# Reading a Binding Surface: A Nanobody on a Phosphoribosyl Transferase Domain Protein

The surface covered here combines a greasy strand, Leu167 to Ile170, with nearby helices that carry Leu158, Ile190 and Trp194. Positive charges surround it: Arg155, Lys165 and Lys197. The target is the phosphoribosyl transferase domain protein from Fulvivirga imtechensis, possibly one domain of a longer chain. The binder is a nanobody, numbered sequentially along the chain shown.

Structures and outcomes alike are computed, not measured in an assay.

Target sequence: MEYAFPEGELKIPEKPSALIILCLGDGDSRFCPRMHFITQHLQRRGFATFIFDMLSREESKIYSFNPELAAQKLVRVTQSLAKFHDLKHLPVGYFGTSNGTAVALTAASVLKTKVSTVISCSGAPALAIDHLHLINIPVLLLAGQYNSPVVTANRQTLHNLSGSKNLAVILPGVSDLFAEGKTLEQVTDISGDWFSKNLPVKKAAKHRRLKLPA

Starting binder sequence: QVQLVESGGGLVQPGGSLRLSCAASGFTFSDYAMGWFRQDPGKEREFVAALSSIGSITAYADSVKGRFTISRDNAKNTLYLQMNNPKPEDTAVYYCARVRGIGGGSSPSDVDYWGQGTQVTVSS

In the starting model, the binder's CDR1 places Asp31 by the target's Lys165 and Lys197. CDR2 rests Ile54 and Ile57 on the helices and strand. In CDR3, Arg100 and Ile102 pair with the strand through their backbones, while Asp110 forms a salt bridge with target Arg155. This design is the first baseline. Each trial changes the current baseline, which moves only when a variant is predicted to be better.

## Trial 1: Tyr32 to His, Arg100 to Trp, Asp110 to Tyr

Binder Tyr32 hydrogen-bonds to target Ser164 and lies against Lys165. Arg100 touches Leu158 and shares a backbone hydrogen bond with Ala168. Asp110 pairs with Arg155. Is this triple swap predicted to be affinity-enhancing, affinity-reducing or neutral?

Prediction: Affinity-reducing, by a large margin. The baseline stays. The model cannot place the variant reliably, so no new contacts can be read. Losing Asp110's negative charge opposite Arg155 probably contributes, but the three swaps are not separated.

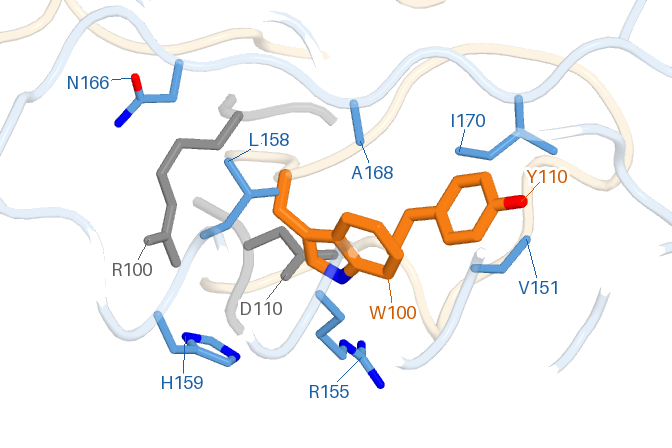
Arg100 to Trp and Asp110 to Tyr, with old side chains gray, new ones orange and target residues, including Arg155, Leu158 and Ala168, blue. Throughout, dashed lines are the polar contacts of just the one model drawn; the description keeps to bonds found in a majority of the models.

## Trial 2: Ile54 to Gln, Arg100 to Trp

Binder Ile54 sits against target Asp193, Trp194 and Lys197. Arg100 has the Leu158 and Ala168 contacts described above. Claim: this variant and the baseline are predicted to bind about equally. True or false?

Prediction: False; the variant is expected to bind much worse, and the baseline stays. Again the model settles on no dependable placement. Polar Gln is probably a poorer partner than Ile for Trp194, though the Arg100 swap may matter as much.

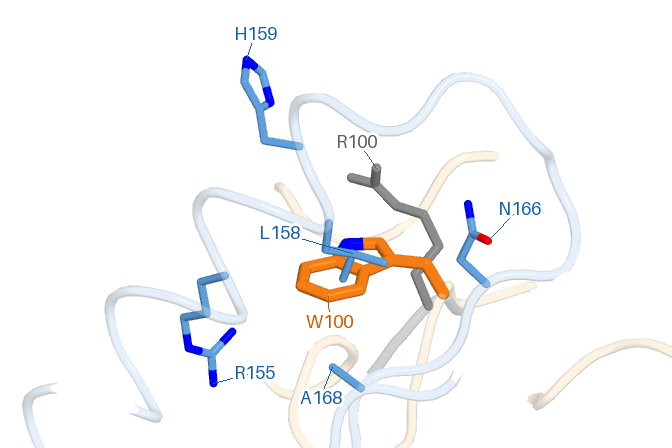
Arg100 to Trp, laid onto the earlier design's pose, near target Arg155, Leu158 and Ala168.

## Trial 3: Ile54 to Phe, Gly101 to Trp, Gly103 to Asn

Ile54 is the same CDR2 contact as before. Binder Gly101 lightly meets target Leu167 and Ala168, and Gly103 grazes Ile170. Does this set of swaps undermine what the baseline already does well?

Prediction: Yes, it is expected to undermine it severely, and the baseline stays. Yet Trp101 gains broad contact, reaching Val151, Asn154, Arg155, Leu158, Ala168 and Ile170. Phe54 keeps Asp193 and Lys197 but loses Trp194, while Asn103 holds nothing steadily. The bulkier Phe may fit less well than Ile, but the contacts do not settle which swap does the harm.

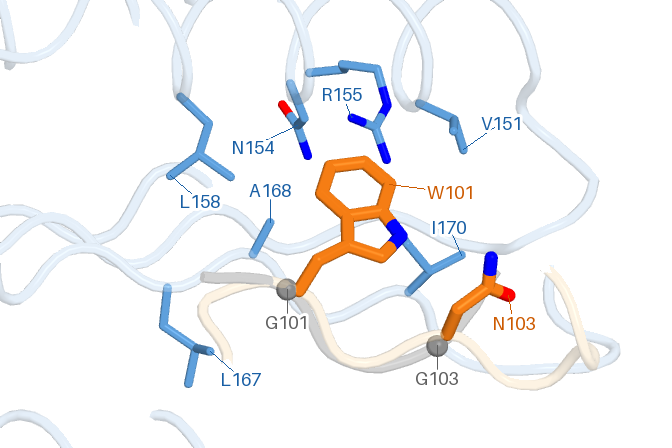
Gly101 to Trp and Gly103 to Asn, beside target Val151, Arg155, Leu158 and Ile170.

## Trial 4: Ser53 to Glu, Gly104 to Ala

Binder Ser53 lightly meets target Leu167, Trp194 and Lys197. Gly104 lies at the edge of Arg155 and Ile170. Is the predicted binding tighter or looser after these swaps?

Prediction: Neither, really; the baseline stays. Ala104 now touches Gln145 and Pro172 and forms a backbone-to-backbone hydrogen bond with Ile170. Ile102 gains Leu167, but Ile54 loses Trp194. Glu53 makes only slight contact. Gains and losses may roughly cancel.

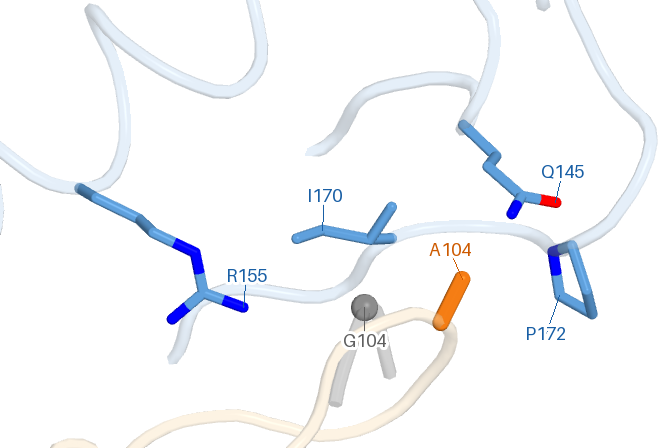
Gly104 to Ala, near target Gln145, Arg155, Ile170 and Pro172.

## Trial 5: Ser53 to Tyr, Arg100 to Tyr

The binder residues are again Ser53, lightly placed by the target's Leu167, Trp194 and Lys197, and Arg100, against Leu158 and paired with Ala168. Is this double swap predicted to be affinity-enhancing, affinity-reducing or neutral?

Prediction: Affinity-reducing; the baseline stays. Tyr53 actually gains contact with Lys165, Trp194 and Lys197, including a side-chain hydrogen bond to the backbone of Lys165. Tyr100 keeps its predecessor's listed contacts, while Tyr32 loses Lys165. These contacts do not explain the drop well; losing Arg100's positive charge is one possible factor.

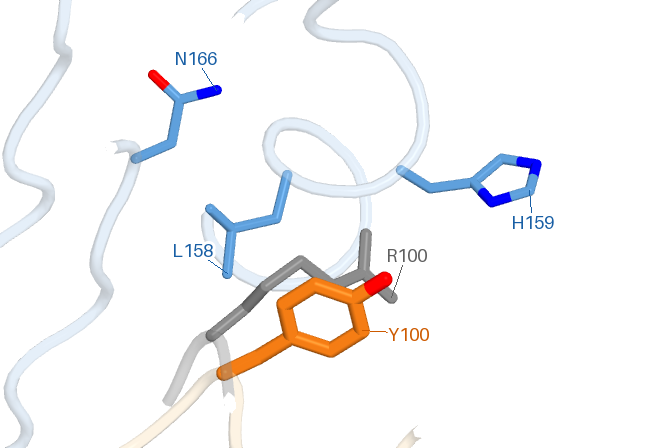
Arg100 to Tyr, near target Leu158, His159 and Asn166.

## Trial 6: Tyr32 to Phe, Gly104 to Ala

Binder Tyr32 contacts target Ser164 and Lys165, with a hydrogen bond to Ser164. Gly104 makes slight contact with Arg155 and Ile170. Claim: the variant and the baseline are predicted to bind about equally. True or false?

Prediction: True, about equally; the baseline stays. Phe32 keeps the ring against both residues without the hydrogen bond. Ala104 again reaches Gln145, Pro172 and the backbone of Ile170, and Ile102 gains Leu167. The retained aromatic contact may offset the lost hydroxyl.

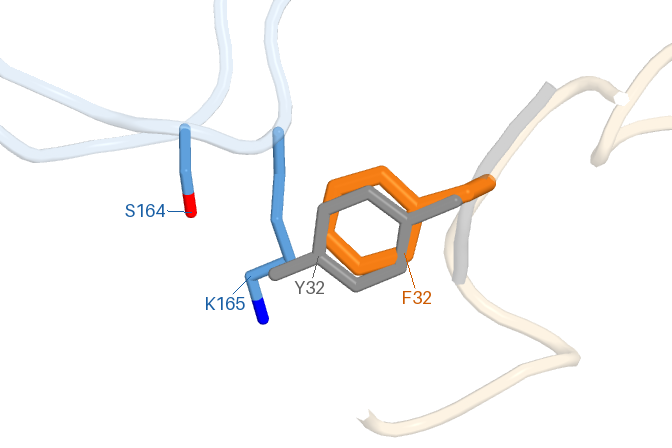
Tyr32 to Phe, beside target Ser164 and Lys165.

## Trial 7: Ser53 to Glu, Gly101 to Val

Both binder positions start with only light contact: Ser53 near target Leu167, Trp194 and Lys197, and Gly101 near Leu167 and Ala168. Do these swaps undermine what the baseline already does well?

Prediction: No, the pair is expected to build on it. Glu53 and Val101 carry forward in the new baseline. Val101 rests on Ala168 and Ile170, Glu53 lies against Lys197, and Ile102 gains Leu167. Ile54 gives up Trp194 and Lys197. Added greasy contact from Val101 is a plausible source of the gain, though Glu53 changes alongside it.

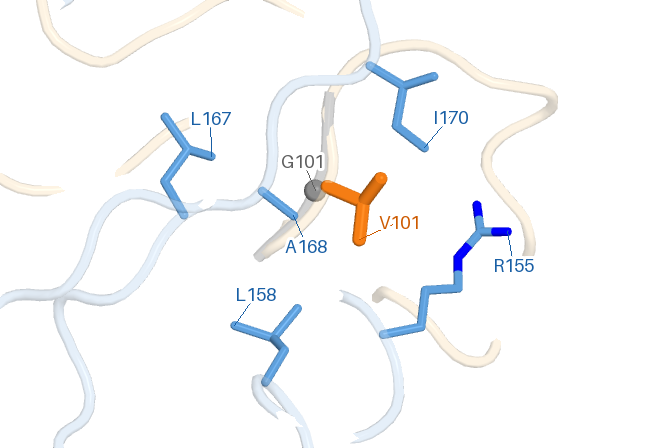
Gly101 to Val, near target Leu158, Leu167, Ala168 and Ile170.

## Trial 8: Gly104 to Ala, Gly105 to Tyr

In this baseline, binder Gly104 makes a hydrogen bond through its backbone to target Arg155, which Gly105 only grazes. Is the predicted binding tighter or looser after the swaps?

Prediction: Neither, really; the baseline stays. Tyr105 touches Gln145 and Ile170, with a side-chain hydrogen bond to the backbone of Gln145 and a backbone one to Arg155. Ala104 contacts Gln145 and Ile170. Val101, however, loses Ala168, which may offset some of the gain.

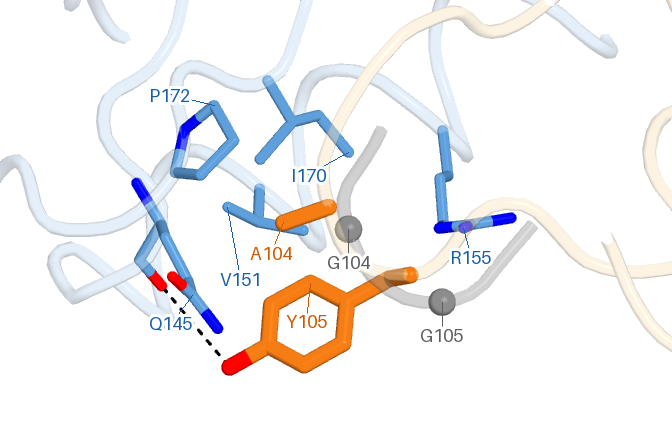
Gly104 to Ala and Gly105 to Tyr, near target Gln145, Val151, Arg155 and Ile170.

## Trial 9: Ser30 to Arg, Asp31 to Ser, Ser106 to Gly

Binder Ser30 hydrogen-bonds through its backbone to target Lys197. Asp31 forms salt bridges with Lys165 and Lys197, and Ser106 lightly meets Arg155. Is this triple swap predicted to be affinity-enhancing, affinity-reducing or neutral?

Prediction: Neutral; the baseline stays. Arg30 has only slight contact with Lys197, Ser31 keeps Lys165 without the charge pairing, and Gly106 holds nothing steadily. The contacts alone would suggest a loss, so they do not explain the even result.

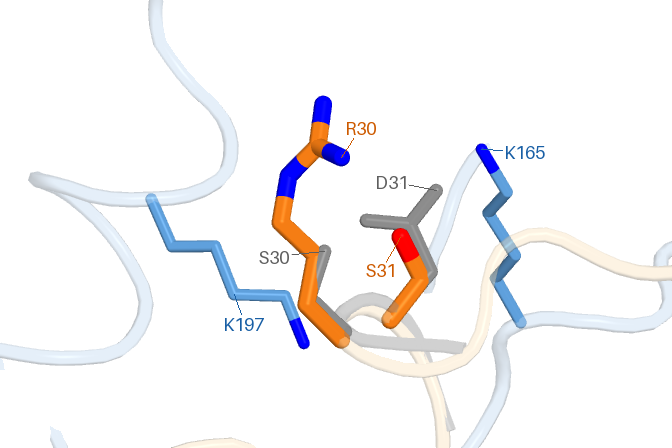
Ser30 to Arg and Asp31 to Ser, beside target Lys165 and Lys197.

## Trial 10: Glu53 to Asp, Val101 to Trp, Gly105 to Tyr

Binder Glu53 lies against target Lys197, Val101 covers Ala168 and Ile170, and Gly105 grazes Arg155. Claim: the variant and the baseline are predicted to bind about equally. True or false?

Prediction: False; the variant is expected to bind better. All three swaps carry forward. Trp101 spans Val151, Arg155, Ala168 and Ile170. Tyr105 contacts Val151 and hydrogen-bonds to the backbone of Gln145. Asp53 forms a salt bridge with Lys197, and Ile54 regains Trp194 and Lys197, though Asp31 loses its Lys197 bridge. The larger aromatic surface likely helps, but credit cannot be divided.

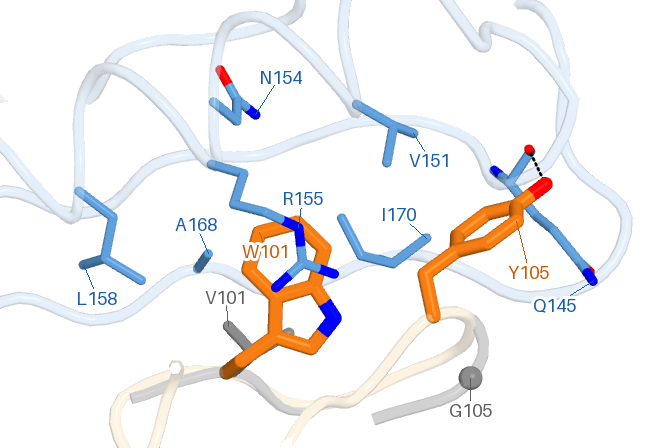
Val101 to Trp and Gly105 to Tyr, near target Gln145, Val151, Arg155 and Ile170.

## Trial 11: Ile54 to Phe, Ile102 to Val

Binder Ile54 sits on target Trp194 and Lys197. Ile102 touches Leu167 and pairs through its backbone with Ala168 and Ile170. Do these swaps undermine what the baseline already does well?

Prediction: Yes, severely; the baseline stays. Phe54 shifts to Asp193 and Lys197, losing Trp194. Val102 keeps the backbone pairing but loses Leu167, and Tyr105 loses Gln145 and Val151. The smaller Val probably fills less greasy space, but the two swaps are not isolated.

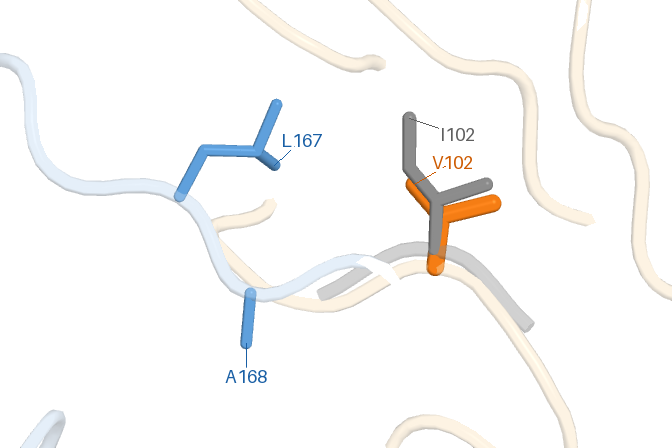
Ile102 to Val, beside target Leu167 and Ala168.

## Trial 12: Ile102 to Trp, Ser107 to Asp

Binder Ile102 is again the strand-pairing residue that touches target Leu167. Ser107 only skims Arg155. Is the predicted binding tighter or looser after these swaps?

Prediction: Looser, by a large margin; the baseline stays. The model offers no trustworthy arrangement to inspect. Trp may be too large for the place Ile occupies, although Asp107 arrives with it.

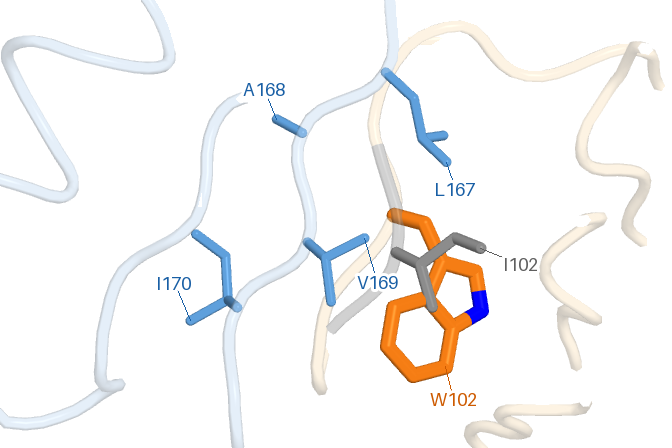
Ile102 to Trp, near target Leu167, Ala168, Val169 and Ile170.

## Trial 13: Tyr32 to Phe, Gly104 to Ala

This pair returns on a baseline that now has Asp53, Trp101 and Tyr105. Binder Tyr32 still hydrogen-bonds to target Ser164 and lies on Lys165; Gly104 grazes Ile170. Is the pair predicted to be affinity-enhancing, affinity-reducing or neutral?

Prediction: Affinity-enhancing; both swaps carry forward. Phe32 keeps Ser164 and Lys165 without the hydrogen bond. Ala104 meets Gln145 and Ile170, adding a backbone pairing with Ile170. Ile54 gains Ile190, and Gly55 gains a backbone hydrogen bond to Asp193, while Asp53 loses Lys197. The same pair was neutral earlier, so its value appears to depend on the surrounding residues.

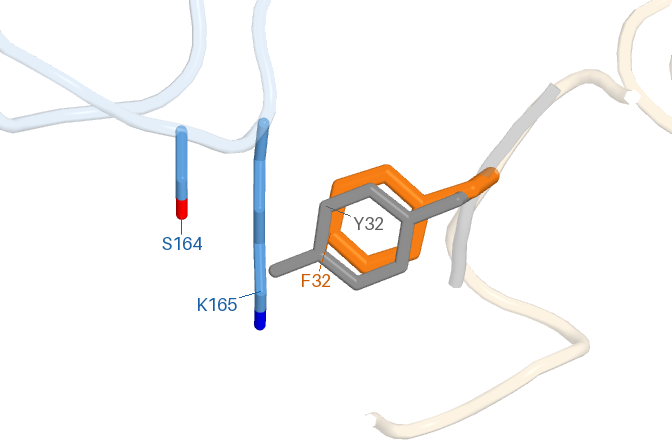
Tyr32 to Phe, beside target Ser164 and Lys165.

## Trial 14: Trp101 to Phe, Tyr105 to Leu

Binder Trp101 covers target Val151, Arg155, Ala168 and Ile170. Tyr105 contacts Gln145 and Val151 and hydrogen-bonds to the backbone of Gln145. Claim: the variant and the baseline are predicted to bind about equally. True or false?

Prediction: False; the variant is expected to bind worse, and the baseline stays. Phe101 gains Leu158 but loses Val151. Leu105 keeps only its backbone hydrogen bond to Arg155. Leu cannot replace Tyr's side-chain hydrogen bond, a likely part of the cost.

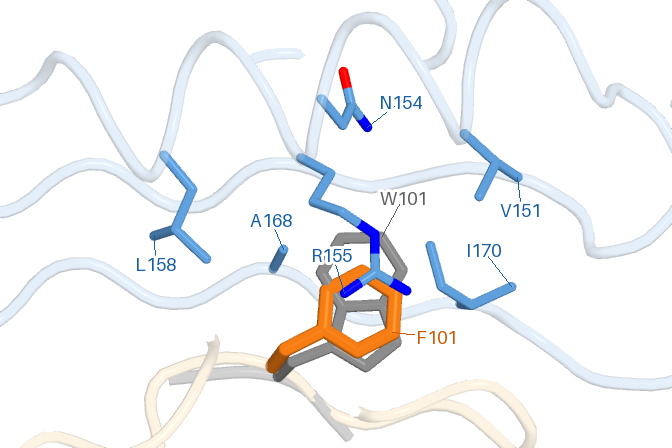
Trp101 to Phe, near target Val151, Arg155, Leu158 and Ile170.

## Trial 15: Arg98 to Gln, Trp101 to Gln, Ile102 to Tyr

Binder Arg98 lightly meets target Ser164. Trp101 is the broad aromatic contact, and Ile102 touches Val169 while pairing with Ala168 and Ile170. Do these swaps undermine what the baseline already does well?

Prediction: Yes, severely; the baseline stays. No new contacts can be read with confidence. Replacing Trp101 with polar Gln probably sacrifices greasy contact, but Tyr102 could also be responsible.

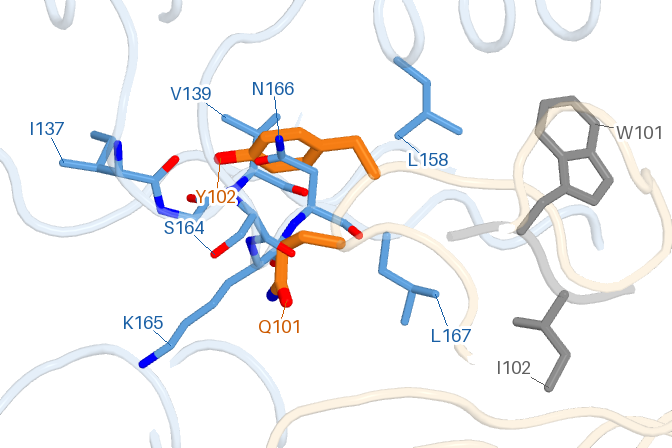
Trp101 to Gln and Ile102 to Tyr, laid onto the earlier design's pose, near target Leu158, Lys165 and Leu167.

## Trial 16: Ile57 to Met, Arg98 to Gln

Binder Ile57 rests on target Val169 and Ile190, while Arg98 again lightly meets Ser164. Is the predicted binding tighter or looser after these swaps?

Prediction: Neither, really; the baseline stays. Met57 keeps both contacts and adds Leu171, while Gln98 has no lasting contact. One greasy side chain likely substitutes for another here.

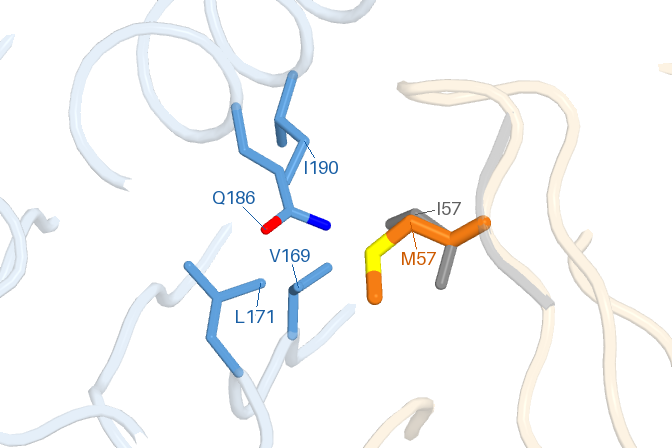
Ile57 to Met, near target Val169, Leu171 and Ile190.

## The Final Design

The overall best is the baseline set in Trial 13, carrying Phe32, Asp53, Trp101, Ala104 and Tyr105. It is predicted to bind far better than the start, with a confidently modelled interface.

Final binder sequence: QVQLVESGGGLVQPGGSLRLSCAASGFTFSDFAMGWFRQDPGKEREFVAALSDIGSITAYADSVKGRFTISRDNAKNTLYLQMNNPKPEDTAVYYCARVRWIGAYSSPSDVDYWGQGTQVTVSS

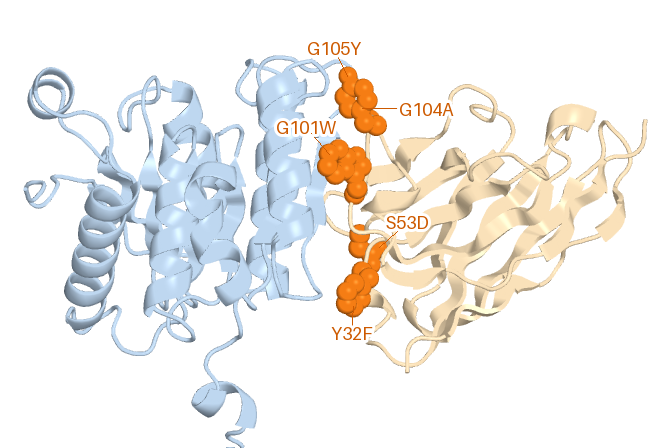
The whole final complex, with the target pale blue, the binder pale orange and side chains that differ from the start shown as orange spheres.

## What This Target Wants from a Binder

The predictions favor a greasy, well-fitted center. Keep Ile at binder position 54: both sets with Phe and the one with Gln fall far behind, though other swaps accompany each. Keep Ile at 102 as well, since sets with Val, Trp or Tyr all fare much worse. Position 57 seems to accept Ile or Met.

Around the strand, the predictions favor Trp at 101 together with Tyr at 105. Trp101 also appears in a failed set, so it is no guarantee. Ala at 104 and Phe at 32 help as a pair in the later setting, but not in the earlier one.

Keep Arg at 100; sets with Trp or Tyr there lose ground, for reasons the contacts leave unclear. Asp110 suits the target's Arg155, and its only replacement comes in a failed set. An acid at 53 can face Lys197, but that contact is absent from the final model. Asp31's charge looks dispensable in the one set that removes it.

Avoid trading the central Ile residues for larger or polar side chains, and do not judge a swap by added contacts alone.